Interviewer: The target is a PAAR domain-containing protein from Burkholderiaceae: MKSPIRKGDKLQHGGEVSSGSPWTEFLSKPLARKGDDAICDLHGPTVIDEGADHFADRDNKPFALDGHRCACGCQLISSLQNVHIE

The starting nanobody, numbered sequentially along its chain, is: EVQLVESGGGLVQPGGSLTLSCAASGFTSSINVMAWYRQAPGKKRELVAGIARNGLAIYMDSVKGRFTISRDNAKNSVYLQMNSLRAEDTAVYYCATDTSNTDGDRFIYDYDLWGQGTLVTVSS

Structure prediction before any mutation:
């Protein structure tokens, strides 16, 4: 089990996830998926490039999890370390 | 009239198992997110697990690896399989859902429809 990523969650070298699901939220913030946008403080605009093997959103984009990488190589950091998705 | 009814609570020894059920009635469509909360004596009500319509499940740290949430959309029912029960799992367990949004899969803090609760006591 891994923690979910939401819009606004941080990248390992700074920056944040800038888009997310139009349908699925946790506490008023959209869950992020493979293909969602991010801004990396080190590499500039990027996209989330990994997602869960077992679940996708309604548009078939796999949900992003803590430690998943953006195309720039930087890892995502979940703000919900006490919450686990499956 | 829309209702949630919990069942399956009881007295069980530490290390034991129980399955809780939450049946929803009076709904005209599938329920979006359903969640289980619990409240121990003298404690705040806390989220345990939640499940979206498409089967996406979330769990809090205190129950991960021990509890499994599942749903049957045809019956509008949600289940909580509780394994490896501990004394600290003793609580009244409530199911809850949001009746105000039928399009989203939103895990929110404050749901607007709650069941009556079912008591789980874990004691030797």

Designer: Every structure and outcome here is a computed prediction, not a laboratory measurement.

Interviewer: The first candidate puts lysine in place of Phe107 and leucine in place of Ile108, in the binder's CDR3. Phe107 rests on target Phe26 and makes backbone hydrogen bonds with Glu25 and Leu27, while Ile108 grazes that leucine. What's the pair likely to do to binding?

Designer: Likely diminish it greatly. No reliable bound arrangement emerges. A charge probably suits Phe26 poorly, though this candidate can't separate the swaps.

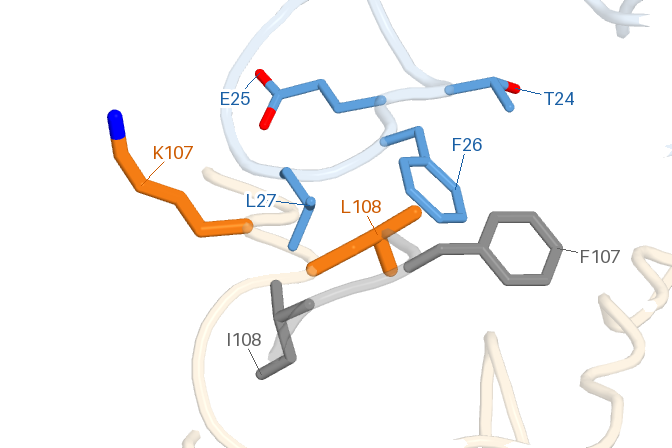
Lysine and leucine in place of Phe107 and Ile108, overlaid on the earlier pose, with old side chains gray, new ones orange and target Thr24 to Leu27 blue. In every panel, a dashed line is a polar contact in that particular model; the description keeps to bonds found in a majority of the models.

Interviewer: In CDR2, Leu56 nestles against target Phe55, Phe63 and Ile85. How does lysine in its place stack up against the template, our best design so far?

Designer: Far behind it in predicted binding, with no dependable placement. That greasy patch presumably resists burying a charge.

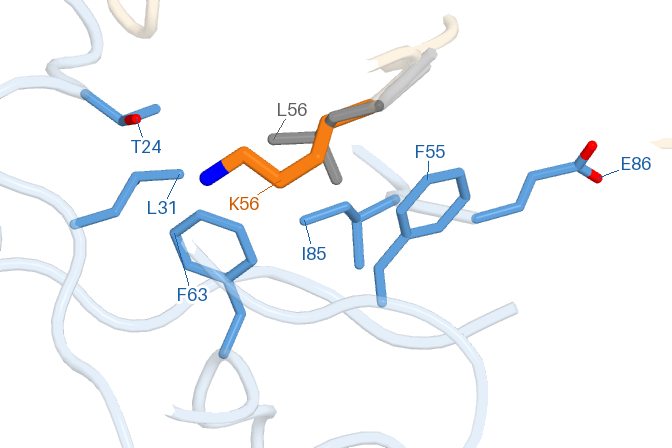
Lysine in place of Leu56, overlaid on the earlier pose near target Phe55, Phe63 and Ile85.

Interviewer: Binder Tyr59 touches target Met1 and Glu86 and pairs backbones with His84. How's binding affected by aspartate there?

Designer: Negatively, in the prediction. The backbone bond survives, but the Met1 contact goes, and the aspartate probably repels nearby Glu86.

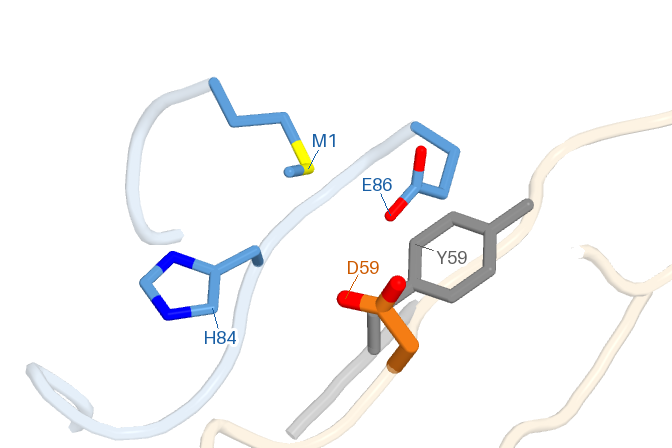
Aspartate in place of Tyr59, with target Met1, His84 and Glu86.

Interviewer: What's the verdict on proline in place of binder Ala57, whose backbone hydrogen-bonds to target Glu86?

Designer: Favourable: predicted binding improves, and this becomes the template. Proline gives up that bond and leans on target Phe55. The added nonpolar contact may outweigh the loss.

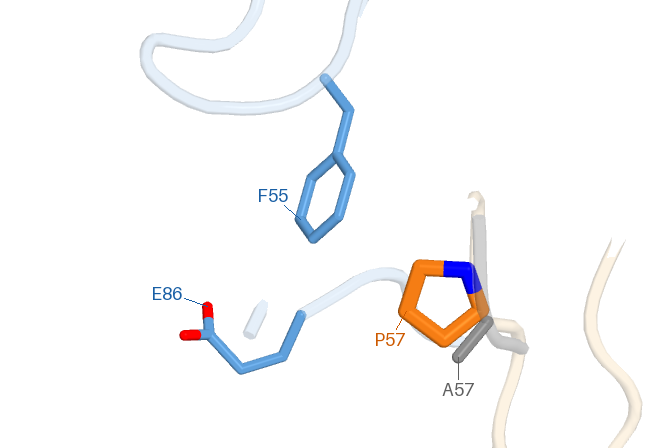
Proline in place of Ala57, with target Phe55 and Glu86.

Interviewer: Binder Ile58 sits against target Phe26 and Val83. Could you tell me whether tyrosine there improves affinity?

Designer: No, predicted affinity drops sharply. Tyrosine keeps both partners and adds target Ile85. Despite some gains elsewhere, binder Leu56, Pro57 and Asp103 lose contacts with target Phe63, Phe55 and Arg58, respectively. The bulky ring may push its neighbours out of position.

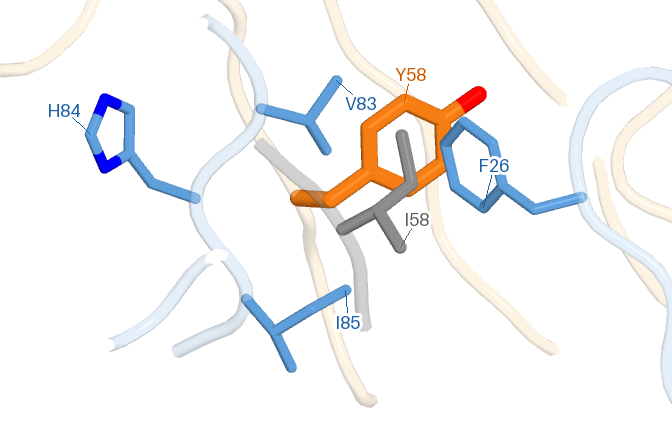
Tyrosine in place of Ile58, with target Phe26, Val83 and Ile85.

Interviewer: In CDR3, Asp105 pairs backbones with target Trp23 and Glu25, touches Thr24 and forms a salt bridge with Arg58. Would proline there be worth keeping?

Designer: No, expected binding declines steeply, and the complex becomes uncertain. Proline lacks both the charge and a backbone amide hydrogen, which probably disrupts that network.

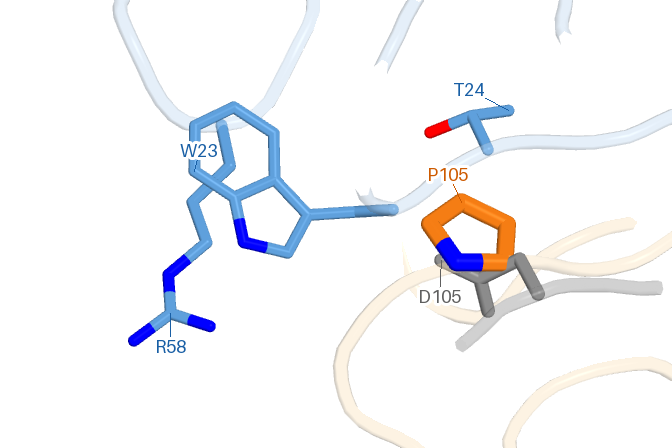
Proline in place of Asp105, with target Trp23, Thr24 and Arg58.

Interviewer: What's threonine in place of that same Asp105 likely to do to binding?

Designer: Likely diminish it severely, again without a convincing docking position. Threonine can make backbone bonds, so the missing charge and its branched shape are plausible causes.

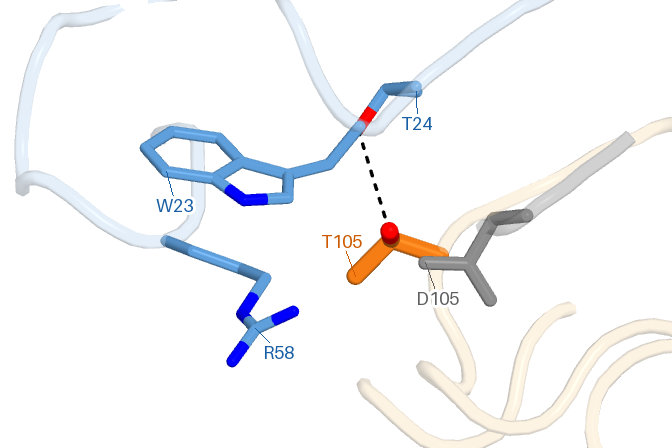
Threonine in place of Asp105, with target Trp23, Thr24 and Arg58.

Interviewer: Now glycines replace Ser30 in CDR1, which has no lasting target contact, and Asn54 in CDR2, which hydrogen-bonds to the backbone of target Ala56. How does this candidate compare?

Designer: Ahead in predicted binding, so it becomes the template. Neither glycine holds onto the target, and binder Tyr59 loses its contact with target Glu86. The contacts don't explain the gain, and neither swap can take sole credit.

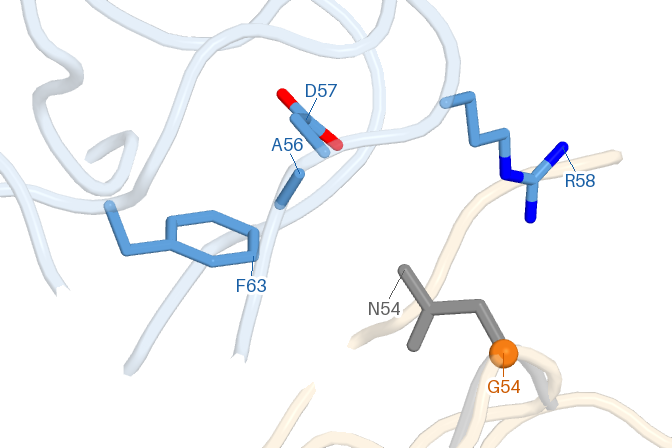
Glycine in place of Asn54, with target Ala56, Asp57, Arg58 and Phe63.

Interviewer: How's binding affected by methionine in place of binder Phe107, the ring on target Phe26?

Designer: Very negatively, as modelled. Methionine keeps the backbone bonds and touches Phe26, as binder Ile108 now does too. A flexible chain may be a poor substitute for a flat aromatic face.

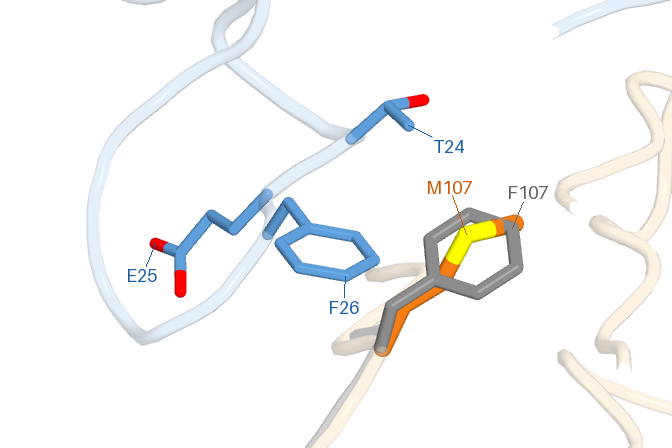
Methionine in place of Phe107, with target Thr24, Glu25 and Phe26.

Interviewer: What's the verdict on phenylalanine in place of binder Leu56, against target Phe55, Phe63 and Ile85?

Designer: Unfavourable, with weaker predicted binding. The ring keeps those partners and adds target Thr24 and Leu31. Binder Asn32 also bonds to target Arg58, and binder Tyr59 regains target Glu86. More contacts needn't mean a better fit, and the patch may simply suit leucine's size.

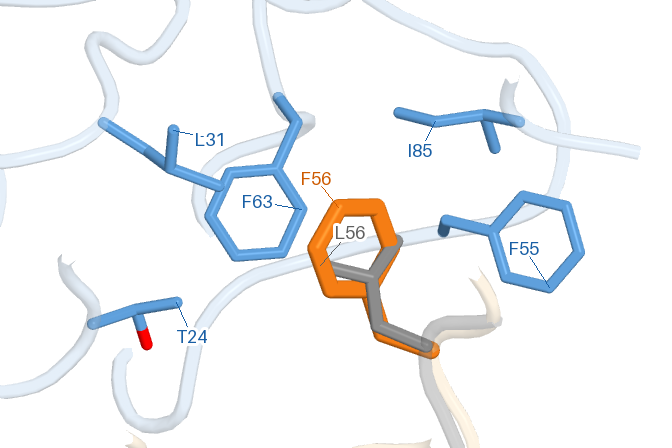
Phenylalanine in place of Leu56, with target Thr24, Leu31, Phe55, Phe63 and Ile85.

Interviewer: Does affinity improve with asparagine in place of binder Asp105, the salt-bridge partner of target Arg58?

Designer: No, modelled affinity drops. The backbone bonds and the contact with target Thr24 remain, but the salt bridge disappears. Since the two residues are so alike in shape, the charge itself seems to matter.

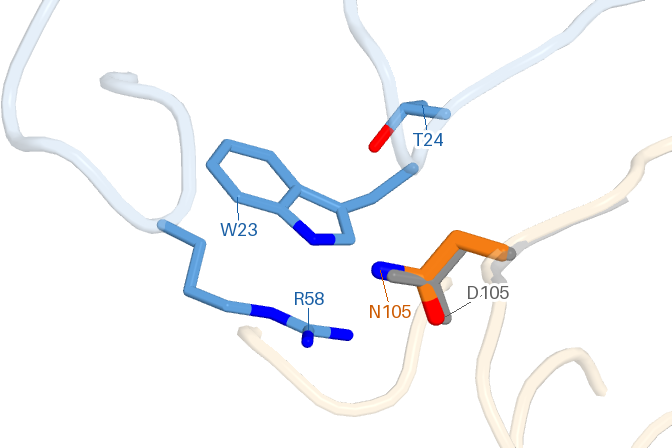
Asparagine in place of Asp105, with target Trp23, Thr24 and Arg58.

Interviewer: In CDR3, Tyr109 lies against target Leu27. Would aspartate in its place be worth keeping?

Designer: Yes, predicted binding improves, and it joins the template. Aspartate still touches Leu27 and finds no new partner, so the contacts leave the gain unexplained.

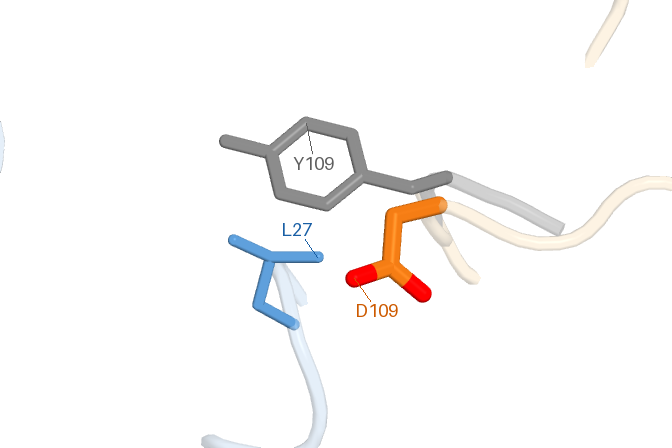
Aspartate in place of Tyr109, with target Leu27.

Interviewer: Take tryptophan in place of binder Pro57, which touches target Phe55, plus leucine in place of binder Asp109, beside target Leu27. What's that likely to do to binding?

Designer: Likely weaken it greatly, leaving no trustworthy bound structure. Tryptophan may be too large, but either swap could be responsible.

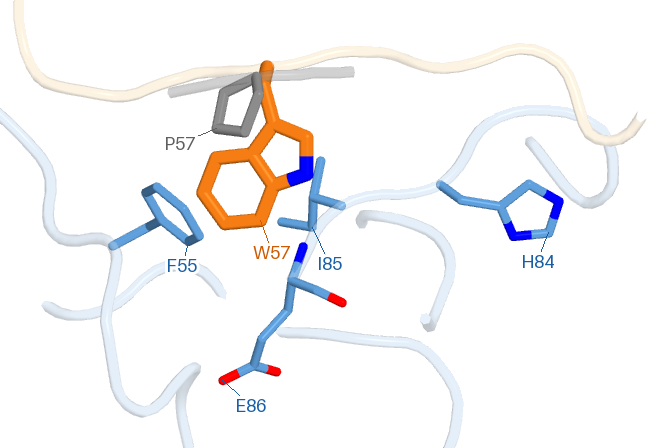
Tryptophan in place of Pro57, overlaid on the earlier pose near target Phe55 and His84 to Glu86.

Interviewer: Methionine in place of Phe107, target Phe26's partner, comes up again on the updated template. How does it stack up?

Designer: Far behind in predicted binding. The backbone bonds and Phe26 contact persist, and binder Leu47 now reaches Phe26 too. Again, the aromatic ring seems to be what's missing.

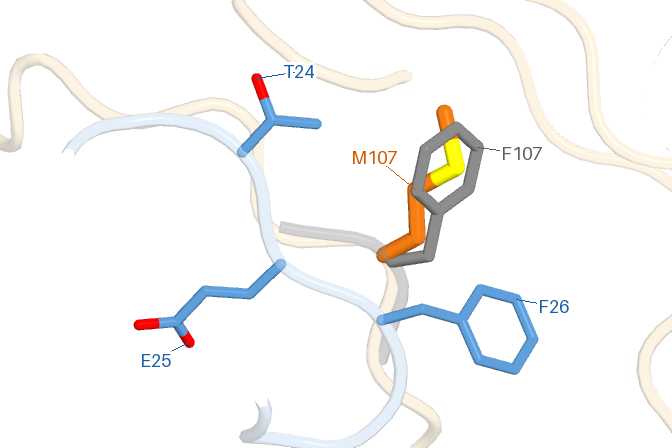
Methionine in place of Phe107, with target Thr24, Glu25 and Phe26.

Interviewer: How's binding affected by leucine in place of binder Pro57, against target Phe55?

Designer: It isn't, really, in the prediction, so proline stays. Leucine touches target Glu86 and restores that backbone bond. Binder Leu47 gains target Phe26, while binder Ile58 loses target Val83. These changes may cancel out.

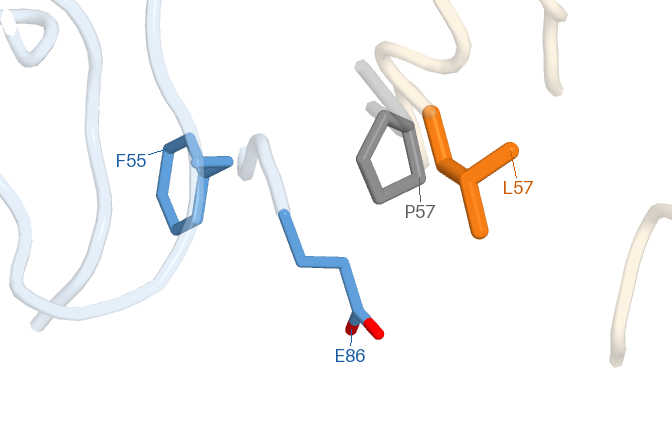
Leucine in place of Pro57, with target Phe55 and Glu86.

Interviewer: What's the verdict on aspartate in place of Asn101, a CDR3 residue with no consistent target contact?

Designer: Neutral. Predicted binding is about the same, and the template stands. Aspartate doesn't engage the target either, which probably explains it.

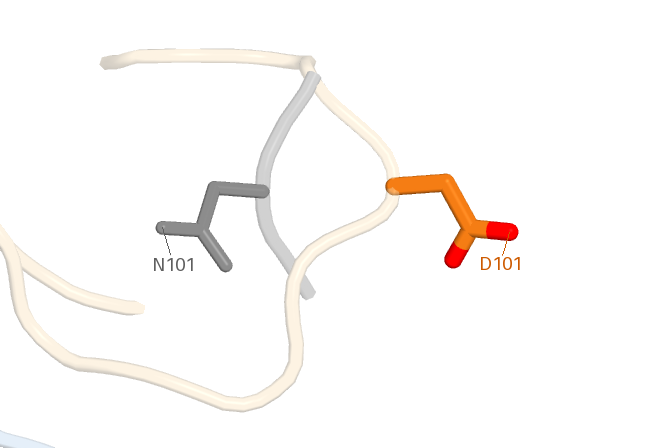
Aspartate in place of Asn101, with the old binder overlaid on the new pose and no target residue close enough to draw.

Interviewer: Binder Gly104 just brushes target Trp23 and Arg58. Does tryptophan there improve affinity?

Designer: No, expected affinity is steady, so glycine stays. Tryptophan only skims those residues and target Pro22, apparently burying too little surface to help.

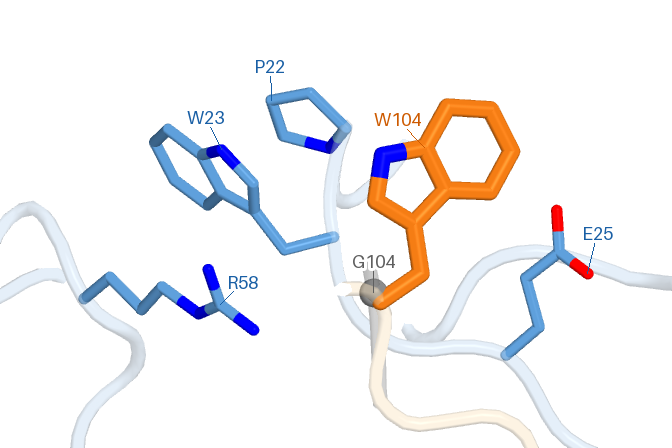
Tryptophan in place of Gly104, with target Pro22, Trp23, Glu25 and Arg58.

Interviewer: Which design comes out best overall?

Designer: The one carrying Gly30, Gly54, Pro57 and Asp109, with a confidently modelled interface and far better predicted binding than the start: EVQLVESGGGLVQPGGSLTLSCAASGFTSGINVMAWYRQAPGKKRELVAGIARGGLPIYMDSVKGRFTISRDNAKNSVYLQMNSLRAEDTAVYYCATDTSNTDGDRFIDDYDLWGQGTLVTVSS

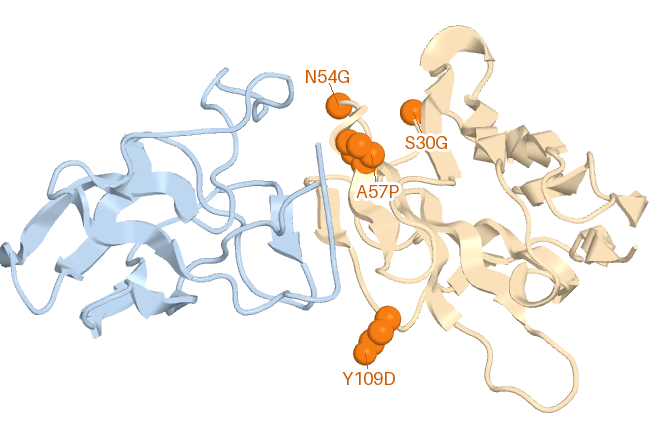
The whole final complex, with the target pale blue, the binder pale orange and side chains that differ from the start as orange spheres.

Interviewer: So what does this target want from a binder?

Designer: The predictions favour two stretches of backbone pairing, each supported by well-fitted side chains. Along target Trp23 to Leu27, CDR3 does best with aspartate at 105, facing target Arg58, and phenylalanine at 107, on target Phe26. Aspartate also beats tyrosine at binder position 109, for unclear reasons.

Along target Asn82 to His84, binder Tyr59 and framework Asp61 supply the pairing. Beside them, the predictions favour moderately sized nonpolar residues in CDR2: leucine at 56, proline or leucine at 57, and isoleucine at 58. The binder's glycines at 30 and 54 are supported only as a pair, and positions 101 and 104 tolerate the swaps tried.

On the binder, the predictions argue against lysine at 56, aromatic bulk at 56 or 58, an acid at 59, and giving up either the charge at 105 or the ring at 107.